Substitutions in a nanobody designed against an Hpt domain-containing protein

The target is an Hpt domain-containing protein from Magnetococcales.

Target sequence: MTEEADTLQVHIDQELAEIIPSYLENRHKDILRLTDLLAKRDFETMRVLGHRMKGSGAGYGLEEVSHIGAAMEQAARNQQPEILSTLIQDLVRYLERLEIVYT

Starting nanobody, numbered sequentially along the chain, as is the target: QVQLVESGGGLVQAGDSLRLSCAASGRTSNFFYMGWFRQAPGKERERVASIYLLLNLPDYADSVKGRFTISRDNAKRTLYLQMNTLKPEDTAVYYCAAKERYGSDYWGQGTQVTVSS

The predicted pose of the binder on its target:
């Protein structure tokens, strides 16, 4: 972390290079949808989206997506809107900081 | 094709204000992020302020909260940084940056801000 304090480098298998852009774009769509669902207090749909993110992130080398997904599933199950709001912001910041290096 | 051009830098005294502009041209529709970074001599480049464009959510480094304001004019495709109460510690080259949802990054060439005591 000595060169670029505001970025997070993630090394991803080059075999995934063709699918990662679409995966990332869908996470931005998820952010928009989650923001709307929180405003409507649709916690069950948020739980389902959190569960899907939990199951997919690690497989692409994006462990933080899986961690946020797991936390989101739990917070949605417990109907905790403040925690859900923070988790959406965490996902935003993760995507902003993310720098992918294919190897 | 995509270009980011900063302007508005200069030499000012402590306590002064400056407003930086970043004009974006080319294909900008896929941007999800625009921000200002700075790099002082001998230091790492650091984020100063940014906007998540899809939700218009600004964020600031702690060192500039309450003094700097980021904003944008969608019609002009221009990002602004209003810098108030400038300190010598704000002396740096300031860069405009943008990121596409696909992961590509774009940077301007930078504009120098020098704050003398």
């Amino acid at each position: 972390m000595t060169e670029e304090a505001d970025t997070l480098q993630v090394h991803i298998d080059q075999e995934l290079a063709e699918i990662i852009p679409s995966y990332l774009e869908n996470r931005h769509k998820d952010i928009l949808r989650l923001t709307d669902l929180l405003a409507k207090r649709d916690f069950e749909t948020m739980r389902v989206l959190g569960h899907r993110m939990k199951g997919s992130g690690a497989g692409y080398g994006l462990e933080e997506v899986s961690h946020i997904g797991a936390a989101m599933e739990q917070a949605a199950r417990n109907q905790q809107p403040e925690i859900l709001s923070t988790l959406i912001q965490d996902l935003v910041r993760y995507l902003e900081r993310l720098e992918i290096v294919y190897t | 094709q995509v270009q980011l051009v900063e302007s508005g830098g200069g030499l000012v005294q402590a306590g002064d204000s400056l407003r930086l502009s970043c004009a974006a041209s080319g294909r900008t529709s896929n941007f999800f992020y625009m921000g200002w970074f700075r790099q002082a001599p001998g230091k790492e480049r650091e984020r100063v302020a940014s906007i998540y464009l899809l939700l218009n959510l600004p964020d600031y480094a702690d060192s500039v909260k309450g003094r700097f304001t980021i904003s944008r004019d969608n019609a002009k495709r221009t990002l602004y940084l209003q810098m108030n109460t400038l300190k010598p510690e704000d002396t740096a080259v300031y860069y405009c940056a943008a990121k596409e949802r696909y992961g590509s990054d774009y940077w301007g060439q930078g504009t120098q801000v020098t704050v003398s005591s």

All structures and binding outcomes given here come from a predictive model, not from measurement.

1. The first variant carries Y33H, in CDR1 of the binder. In the starting design, which serves as the reference, Y33 rests against target E96. Swapping in Y33H is predicted to leave the nanobody a much weaker binder. The variant cannot be placed on the target with confidence, so no contacts can be assigned to the histidine. Its shorter, more polar ring may fail to cover the surface that tyrosine reaches.

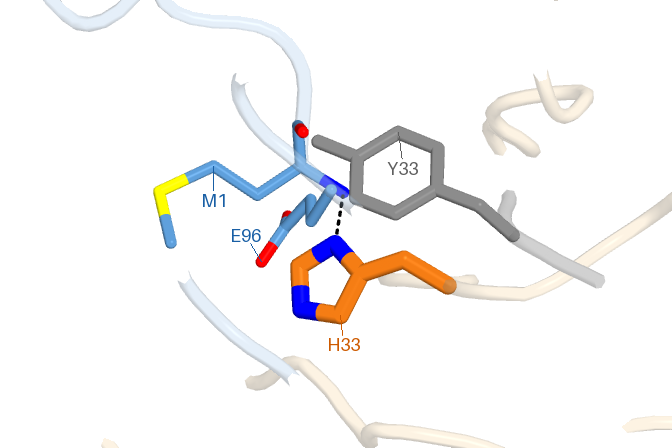
Y33H is shown with target M1 and E96, with the old side chain in gray, the new one in orange and target residues in blue. Here and below, any dashes link polar atoms that lie close in one sampled model; some don't hold up in repeat predictions, and the text doesn't count them.

2. This variant combines Y52G and D59Y in CDR2. Binder Y52 hydrogen bonds to target H28 and lies against H28, I31, V92 and E96, while binder D59 forms a salt bridge with target R93. With both substitutions, predicted binding goes down sharply, and no reliable binding arrangement emerges. Glycine removes the ring from a partly hydrophobic helical surface, and tyrosine at 59 removes the charge that paired with arginine. Either loss could be responsible.

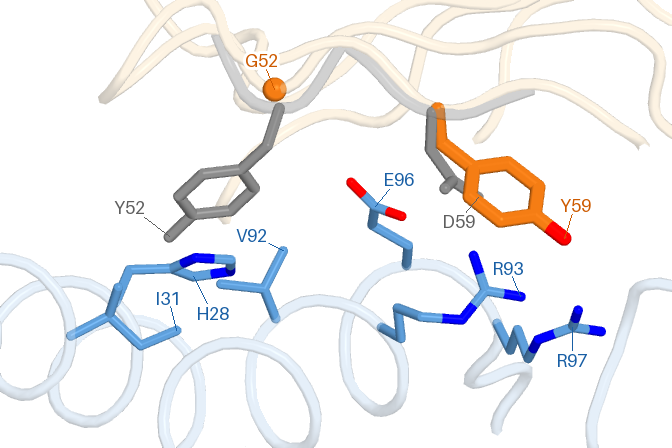
Y52G and D59Y are laid onto the reference pose, with target H28, I31, V92, R93, E96 and R97.

3. R101V alters CDR3, where binder R101 makes a salt bridge with target E25 and leans on H28. Judged against the reference, the variant's predicted hold on the target is far looser, and its position is uncertain. Valine is short and uncharged, so it cannot reproduce the pairing with E25. In this particular background, that pairing may help to locate the loop.

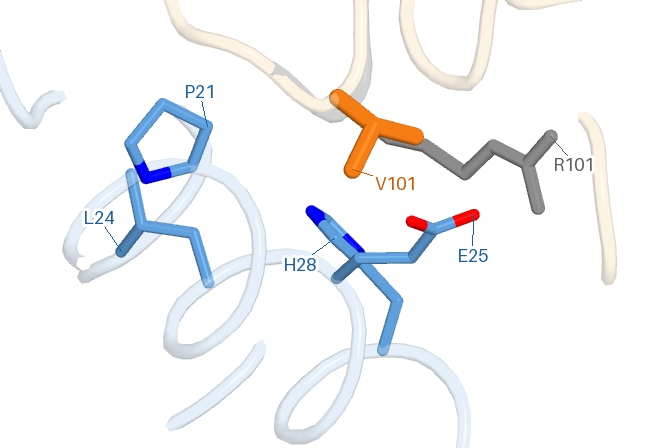
R101V is laid onto the reference pose, with target P21, L24, E25 and H28.

4. K99R exchanges one basic residue for another in CDR3. Binder K99 lies along target E96 and hydrogen bonds to the backbone of L98. Swapped into the reference, K99R severely impairs predicted binding, leaving no trustworthy model of the complex. Since the charge is retained, shape is the likelier cause: the broad, flat guanidinium group may not fit where the compact amino group of lysine meets the target backbone.

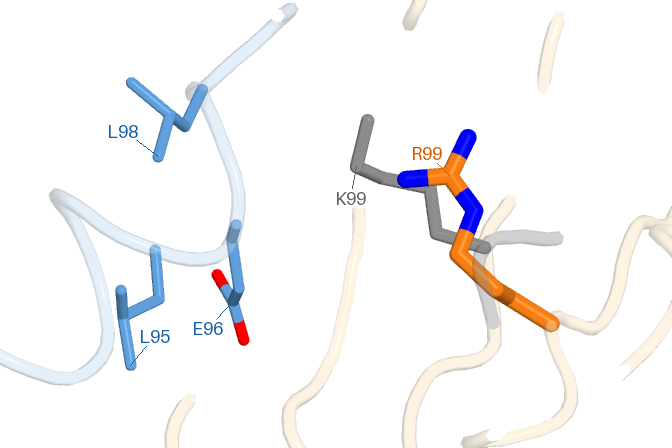
K99R is shown with target L95, E96 and L98.

5. Y52H is paired with R101L. Binder Y52 spans target H28, I31, V92 and E96, and binder R101 touches E25 and H28. Together the substitutions are expected to make the nanobody a much weaker binder. The model finds no convincing placement for it. Histidine offers less hydrophobic surface and reach than tyrosine, and leucine cannot form a salt bridge with E25, but their separate effects are unknown.

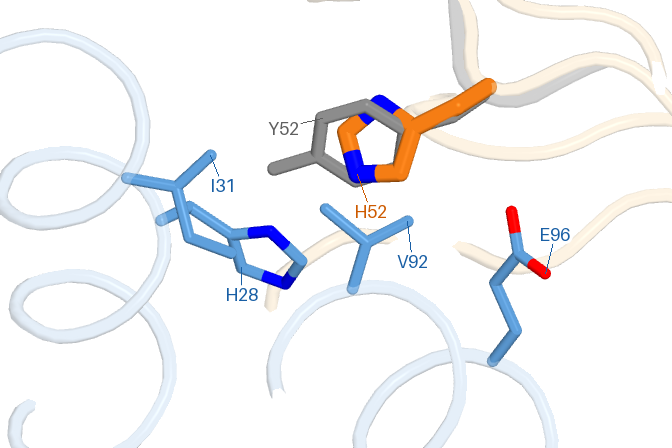
Y52H is laid onto the reference pose, with target H28, I31, V92 and E96.

6. Y52F removes only the hydroxyl group from binder Y52, the residue that hydrogen bonds to target H28 and covers I31 and V92. Computed binding falls steeply, and the orientation of the nanobody is left unresolved. Phenylalanine keeps the ring, so aromatic bulk alone appears insufficient. The hydroxyl's bond to H28 probably matters, a reading consistent with the glycine and histidine variants as well.

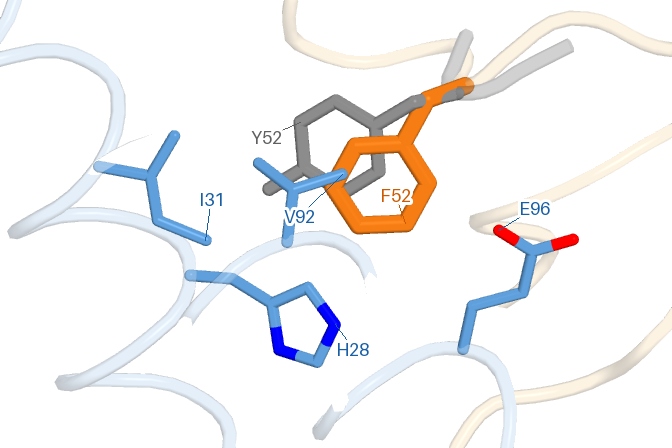
Y52F is shown with target H28, I31, V92 and E96.

7. Y52T and D59Y replace the binder tyrosine that bonds to target H28 and the aspartate that pairs with target R93. Relative to the reference, the modelled hold is far looser, with no dependable pose. Threonine has a hydroxyl but carries it much closer to the backbone, probably too far from H28. D59Y again accompanies a change at 52, so its own effect remains unknown.

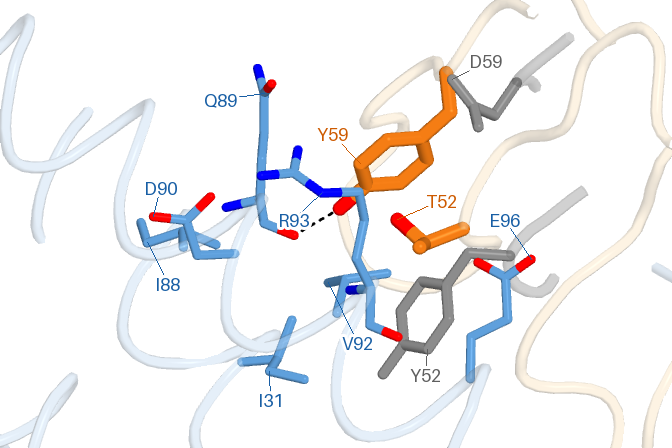
Y52T and D59Y are shown with target residues including I31, V92, R93 and E96.

8. Here Y52F is joined by L55Y, also in CDR2. Binder Y52 contacts the patch around target H28 and V92, and binder L55 sits against target L32. Introduced into the reference, the pair greatly impairs predicted binding, and the complex cannot be modelled with assurance. Y52F alone already causes a large loss. The result therefore shows only that a larger, aromatic residue at 55 does not compensate for it.

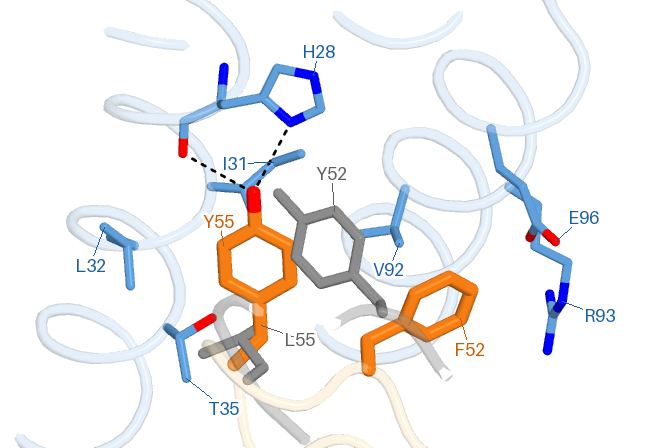
Y52F and L55Y are shown with target residues including H28, I31, L32, T35 and V92.

9. This variant carries F32I in CDR1 and L55S in CDR2. Binder F32 touches target H28, L95 and E96, and binder L55 touches target L32. Swapping in both is predicted to give a much weaker binder. No well-defined interface is obtained. Serine gives up a contact between two leucines, which is a plausible cost, while isoleucine introduces branching next to the CDR1 backbone. The loss cannot be assigned to either one.

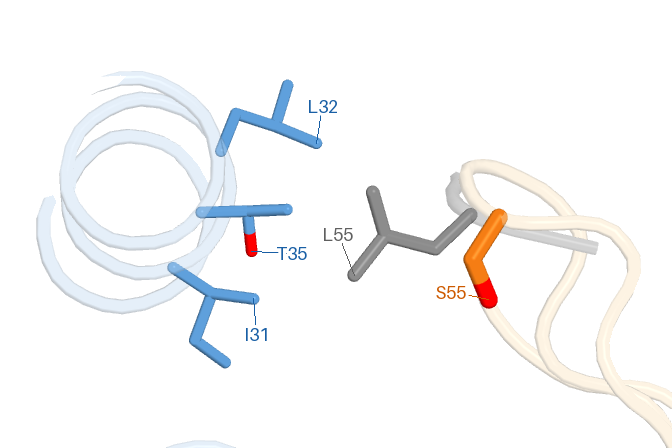
L55S is laid onto the reference pose, with target I31, L32 and T35.

10. L55M changes only the binder leucine that meets target L32. Predicted binding goes down markedly, and the model does not settle on a credible complex. Methionine is also hydrophobic, but it is unbranched and more flexible. The site may prefer the compact shape of leucine, which would also fit the tyrosine and serine variants, although there are no new contacts with which to check this.

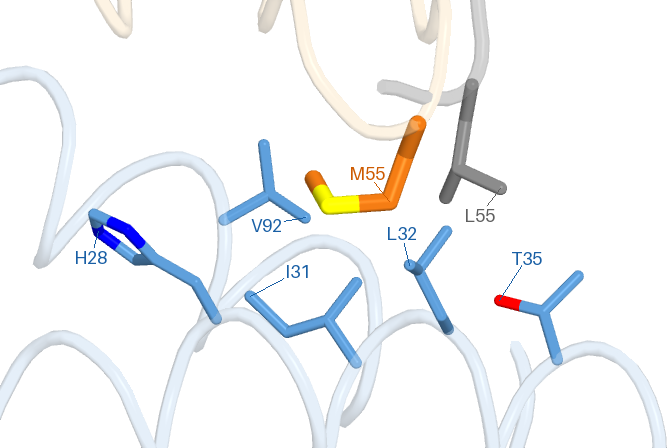
L55M is shown with target H28, I31, L32, T35 and V92.

11. D105R reverses a charge in CDR3, where binder D105 has no persistent contact with the target. Judged against the reference, the variant's predicted hold is firmer. R105 lies against target E99, forms a salt bridge with it and hydrogen bonds to the backbone of E96. Binder K99 also gains hydrogen bonds to the backbone of target L95 and E96. A long, positive side chain probably suits this acidic stretch, where a helix ends and leaves backbone carbonyl groups available. The D105R variant becomes the reference.

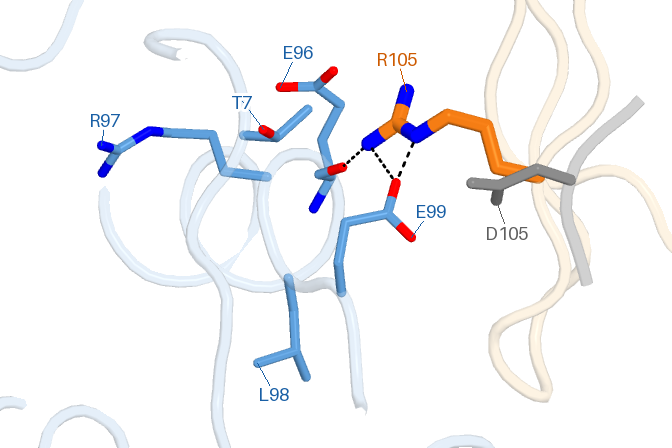
D105R is shown with target T7, E96, R97, L98 and E99.

12. Y33P places proline in CDR1, at the binder position that rests on target E96. Swapped into the reference, it strongly impairs computed binding. The nanobody shifts, and P33 makes no lasting contact. Binder F32 loses target H28, L95 and E96, while binder S50 gains a hydrogen bond to target D6 and binder Y52 comes against R93 and E96. As with histidine, losing the reach of tyrosine is a likely cause, and proline may additionally distort the backbone.

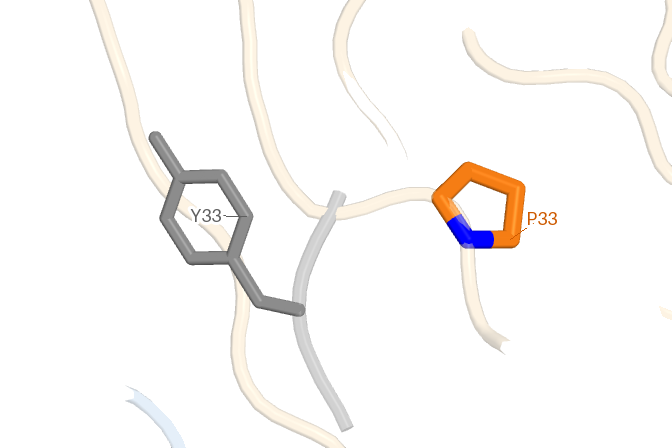
Y33P is shown with the reference binder laid onto the new pose, with no target residue close enough to be drawn.

13. N30D in CDR1 is combined with R101V in CDR3. Binder N30 has no regular target contact, and in the present reference R101 touches target H28 without a steady salt bridge to E25. Swapping in the pair is predicted to leave the nanobody a stronger binder. D30 remains out of contact, while V101 settles against target L24 and E25. Binder Y33 gains contact with target H28 and L95 and a hydrogen bond to the backbone of V92. Meanwhile binder F32 leaves L95 and E96, and K99 loses its bond to the E96 backbone. The contrast with variant 3 suggests that context matters: with R105 in place and the E25 salt bridge already absent, R101 may be dispensable. An indirect contribution from N30D cannot be excluded. Both substitutions enter the reference.

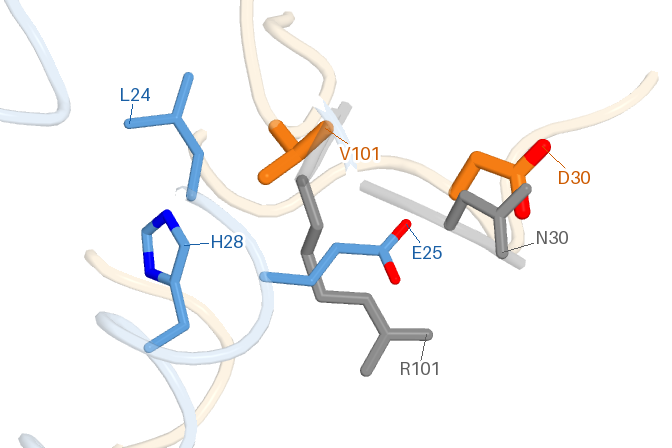
R101V and N30D are shown with target L24, E25 and H28.

14. E100N removes a negative charge from CDR3, at a binder position with no consistent target contact. Predicted binding stays about where it is. N100 does not engage the target either, although the pose moves. Binder F32 regains target L95 and E96, and K99 recovers its bond to the E96 backbone, while Y33 gives up H28, V92 and L95. These exchanges may roughly cancel. The reference keeps E100.

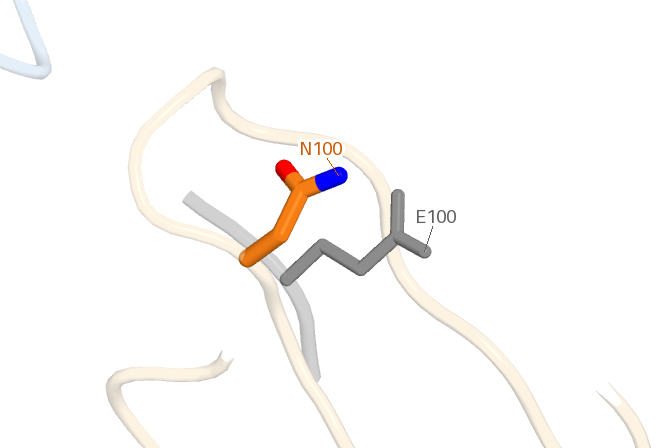
E100N is shown with no target residue close enough to be drawn.

15. S104R replaces a CDR3 serine that hydrogen bonds to target E99. Compared with the reference, the modelled hold is neither appreciably firmer nor looser. R104 lies against E99 and forms a salt bridge with it. Binder R105 gains a salt bridge to target D6 but loses a hydrogen bond to T7, binder R47 loses its backbone hydrogen bond to D6, and binder E44 meets target A5. The added arginine appears to redistribute polar contacts without a net benefit, and S104 is retained.

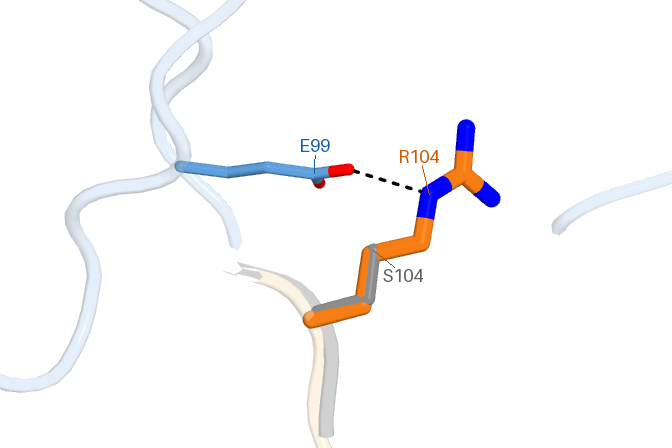
S104R is shown with target E99.

16. D59E lengthens an acidic CDR2 side chain by one methylene group. In the current reference, binder D59 only grazes target R93. Swapped in, D59E impairs predicted binding. E59 has the same marginal contact with R93, so the contacts do not explain the loss. The reference keeps D59.

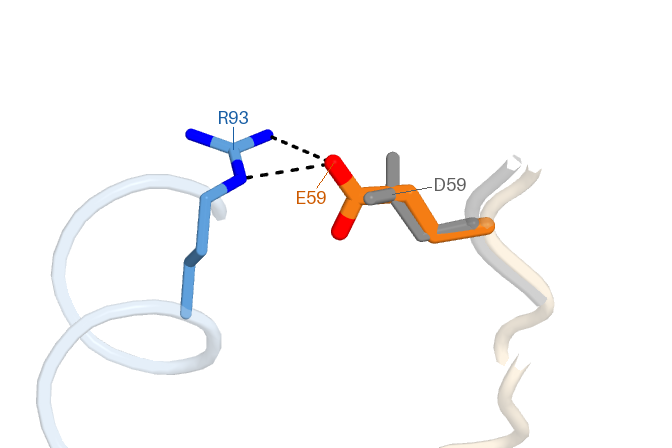
D59E is shown with target R93.

17. F32A removes an aromatic ring from CDR1. Binder F32 now rests on target H28 alone, having lost L95 and E96 in variant 13. Swapping in F32A is expected to leave the nanobody a stronger binder. A32 only brushes H28, but binder V101 gains a backbone-to-backbone hydrogen bond with target E25, and K99 again bonds to the E96 backbone. In exchange, V101 loses target L24, R105 loses its bond to T7, and binder E46 approaches the like-charged target D6. With Y33 covering H28 and L95, the ring may be redundant, and its removal may let CDR3 seat more closely. F32A is carried forward.

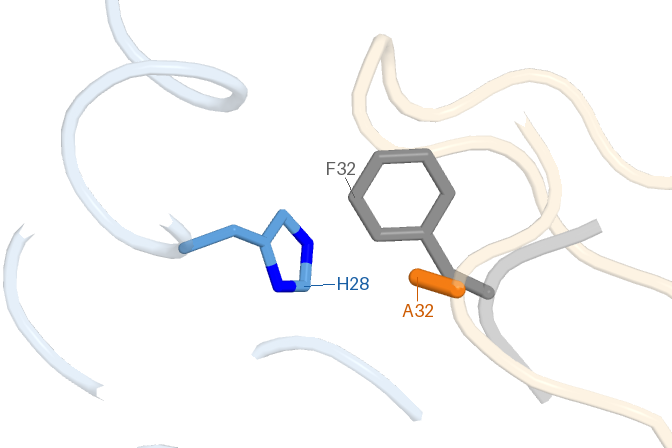
F32A is shown with target H28.

18. Y102F deletes the hydroxyl of a CDR3 tyrosine that lies against target P21 and E25. Computed binding is essentially unchanged. F102 keeps the same contacts, and binder E46 is no longer close to target D6. Here, unlike at position 52, the ring seems to provide the interaction without help from the hydroxyl. The reference keeps Y102.

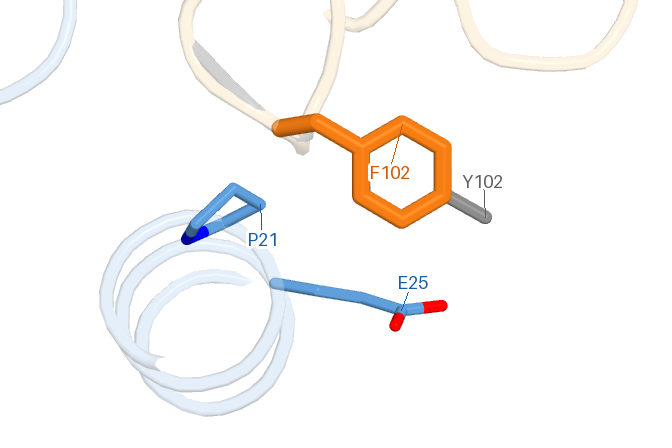
Y102F is shown with target P21 and E25.

The best design overall is variant 17, which carries N30D, F32A, R101V and D105R. It is predicted to bind far better than the starting nanobody, and its interface is modelled with confidence.

Final sequence: QVQLVESGGGLVQAGDSLRLSCAASGRTSDFAYMGWFRQAPGKERERVASIYLLLNLPDYADSVKGRFTISRDNAKRTLYLQMNTLKPEDTAVYYCAAKEVYGSRYWGQGTQVTVSS

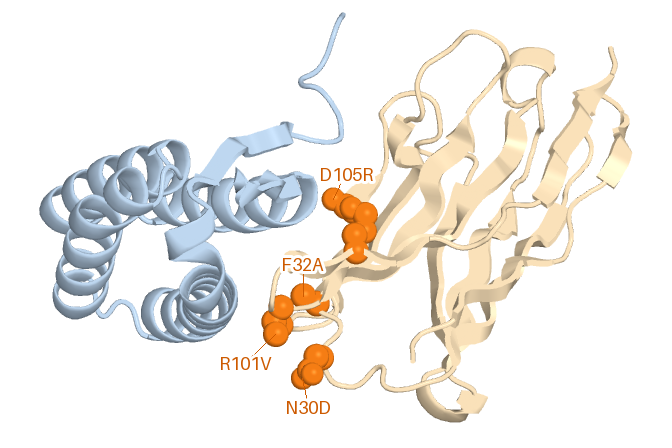
The whole final complex is shown with the target in pale blue, the binder in pale orange and the side chains that differ from the start as orange spheres.

On the target's helical face, the predictions favor tyrosine at binder positions 33 and 52. Y33 covers target H28, L95 and E96 and hydrogen bonds to the backbone of V92 and E96, while Y52 bonds to H28 and covers I31 and V92. Leucine is favored at binder 55, against target L32 and T35. Around target L95 to E99, the favored partners are basic: lysine at binder 99 for the backbone carbonyls, and arginine at 105 for the E96 backbone and the E99 side chain. Beside target P21 and E25, either tyrosine or phenylalanine serves at binder 102.

Small side chains at binder 32 and 101 are favored conditionally. Alanine at 32 helps in a design where Y33 has taken over the neighboring surface, and valine at 101 is favorable only in the company of D30 and R105. The predictions argue against replacing Y33 or removing the hydroxyl of Y52, and against the seemingly conservative substitutions K99R, L55M and D59E. Further positive charge at binder 104, or removal of the negative charge at 100, brings no predicted gain.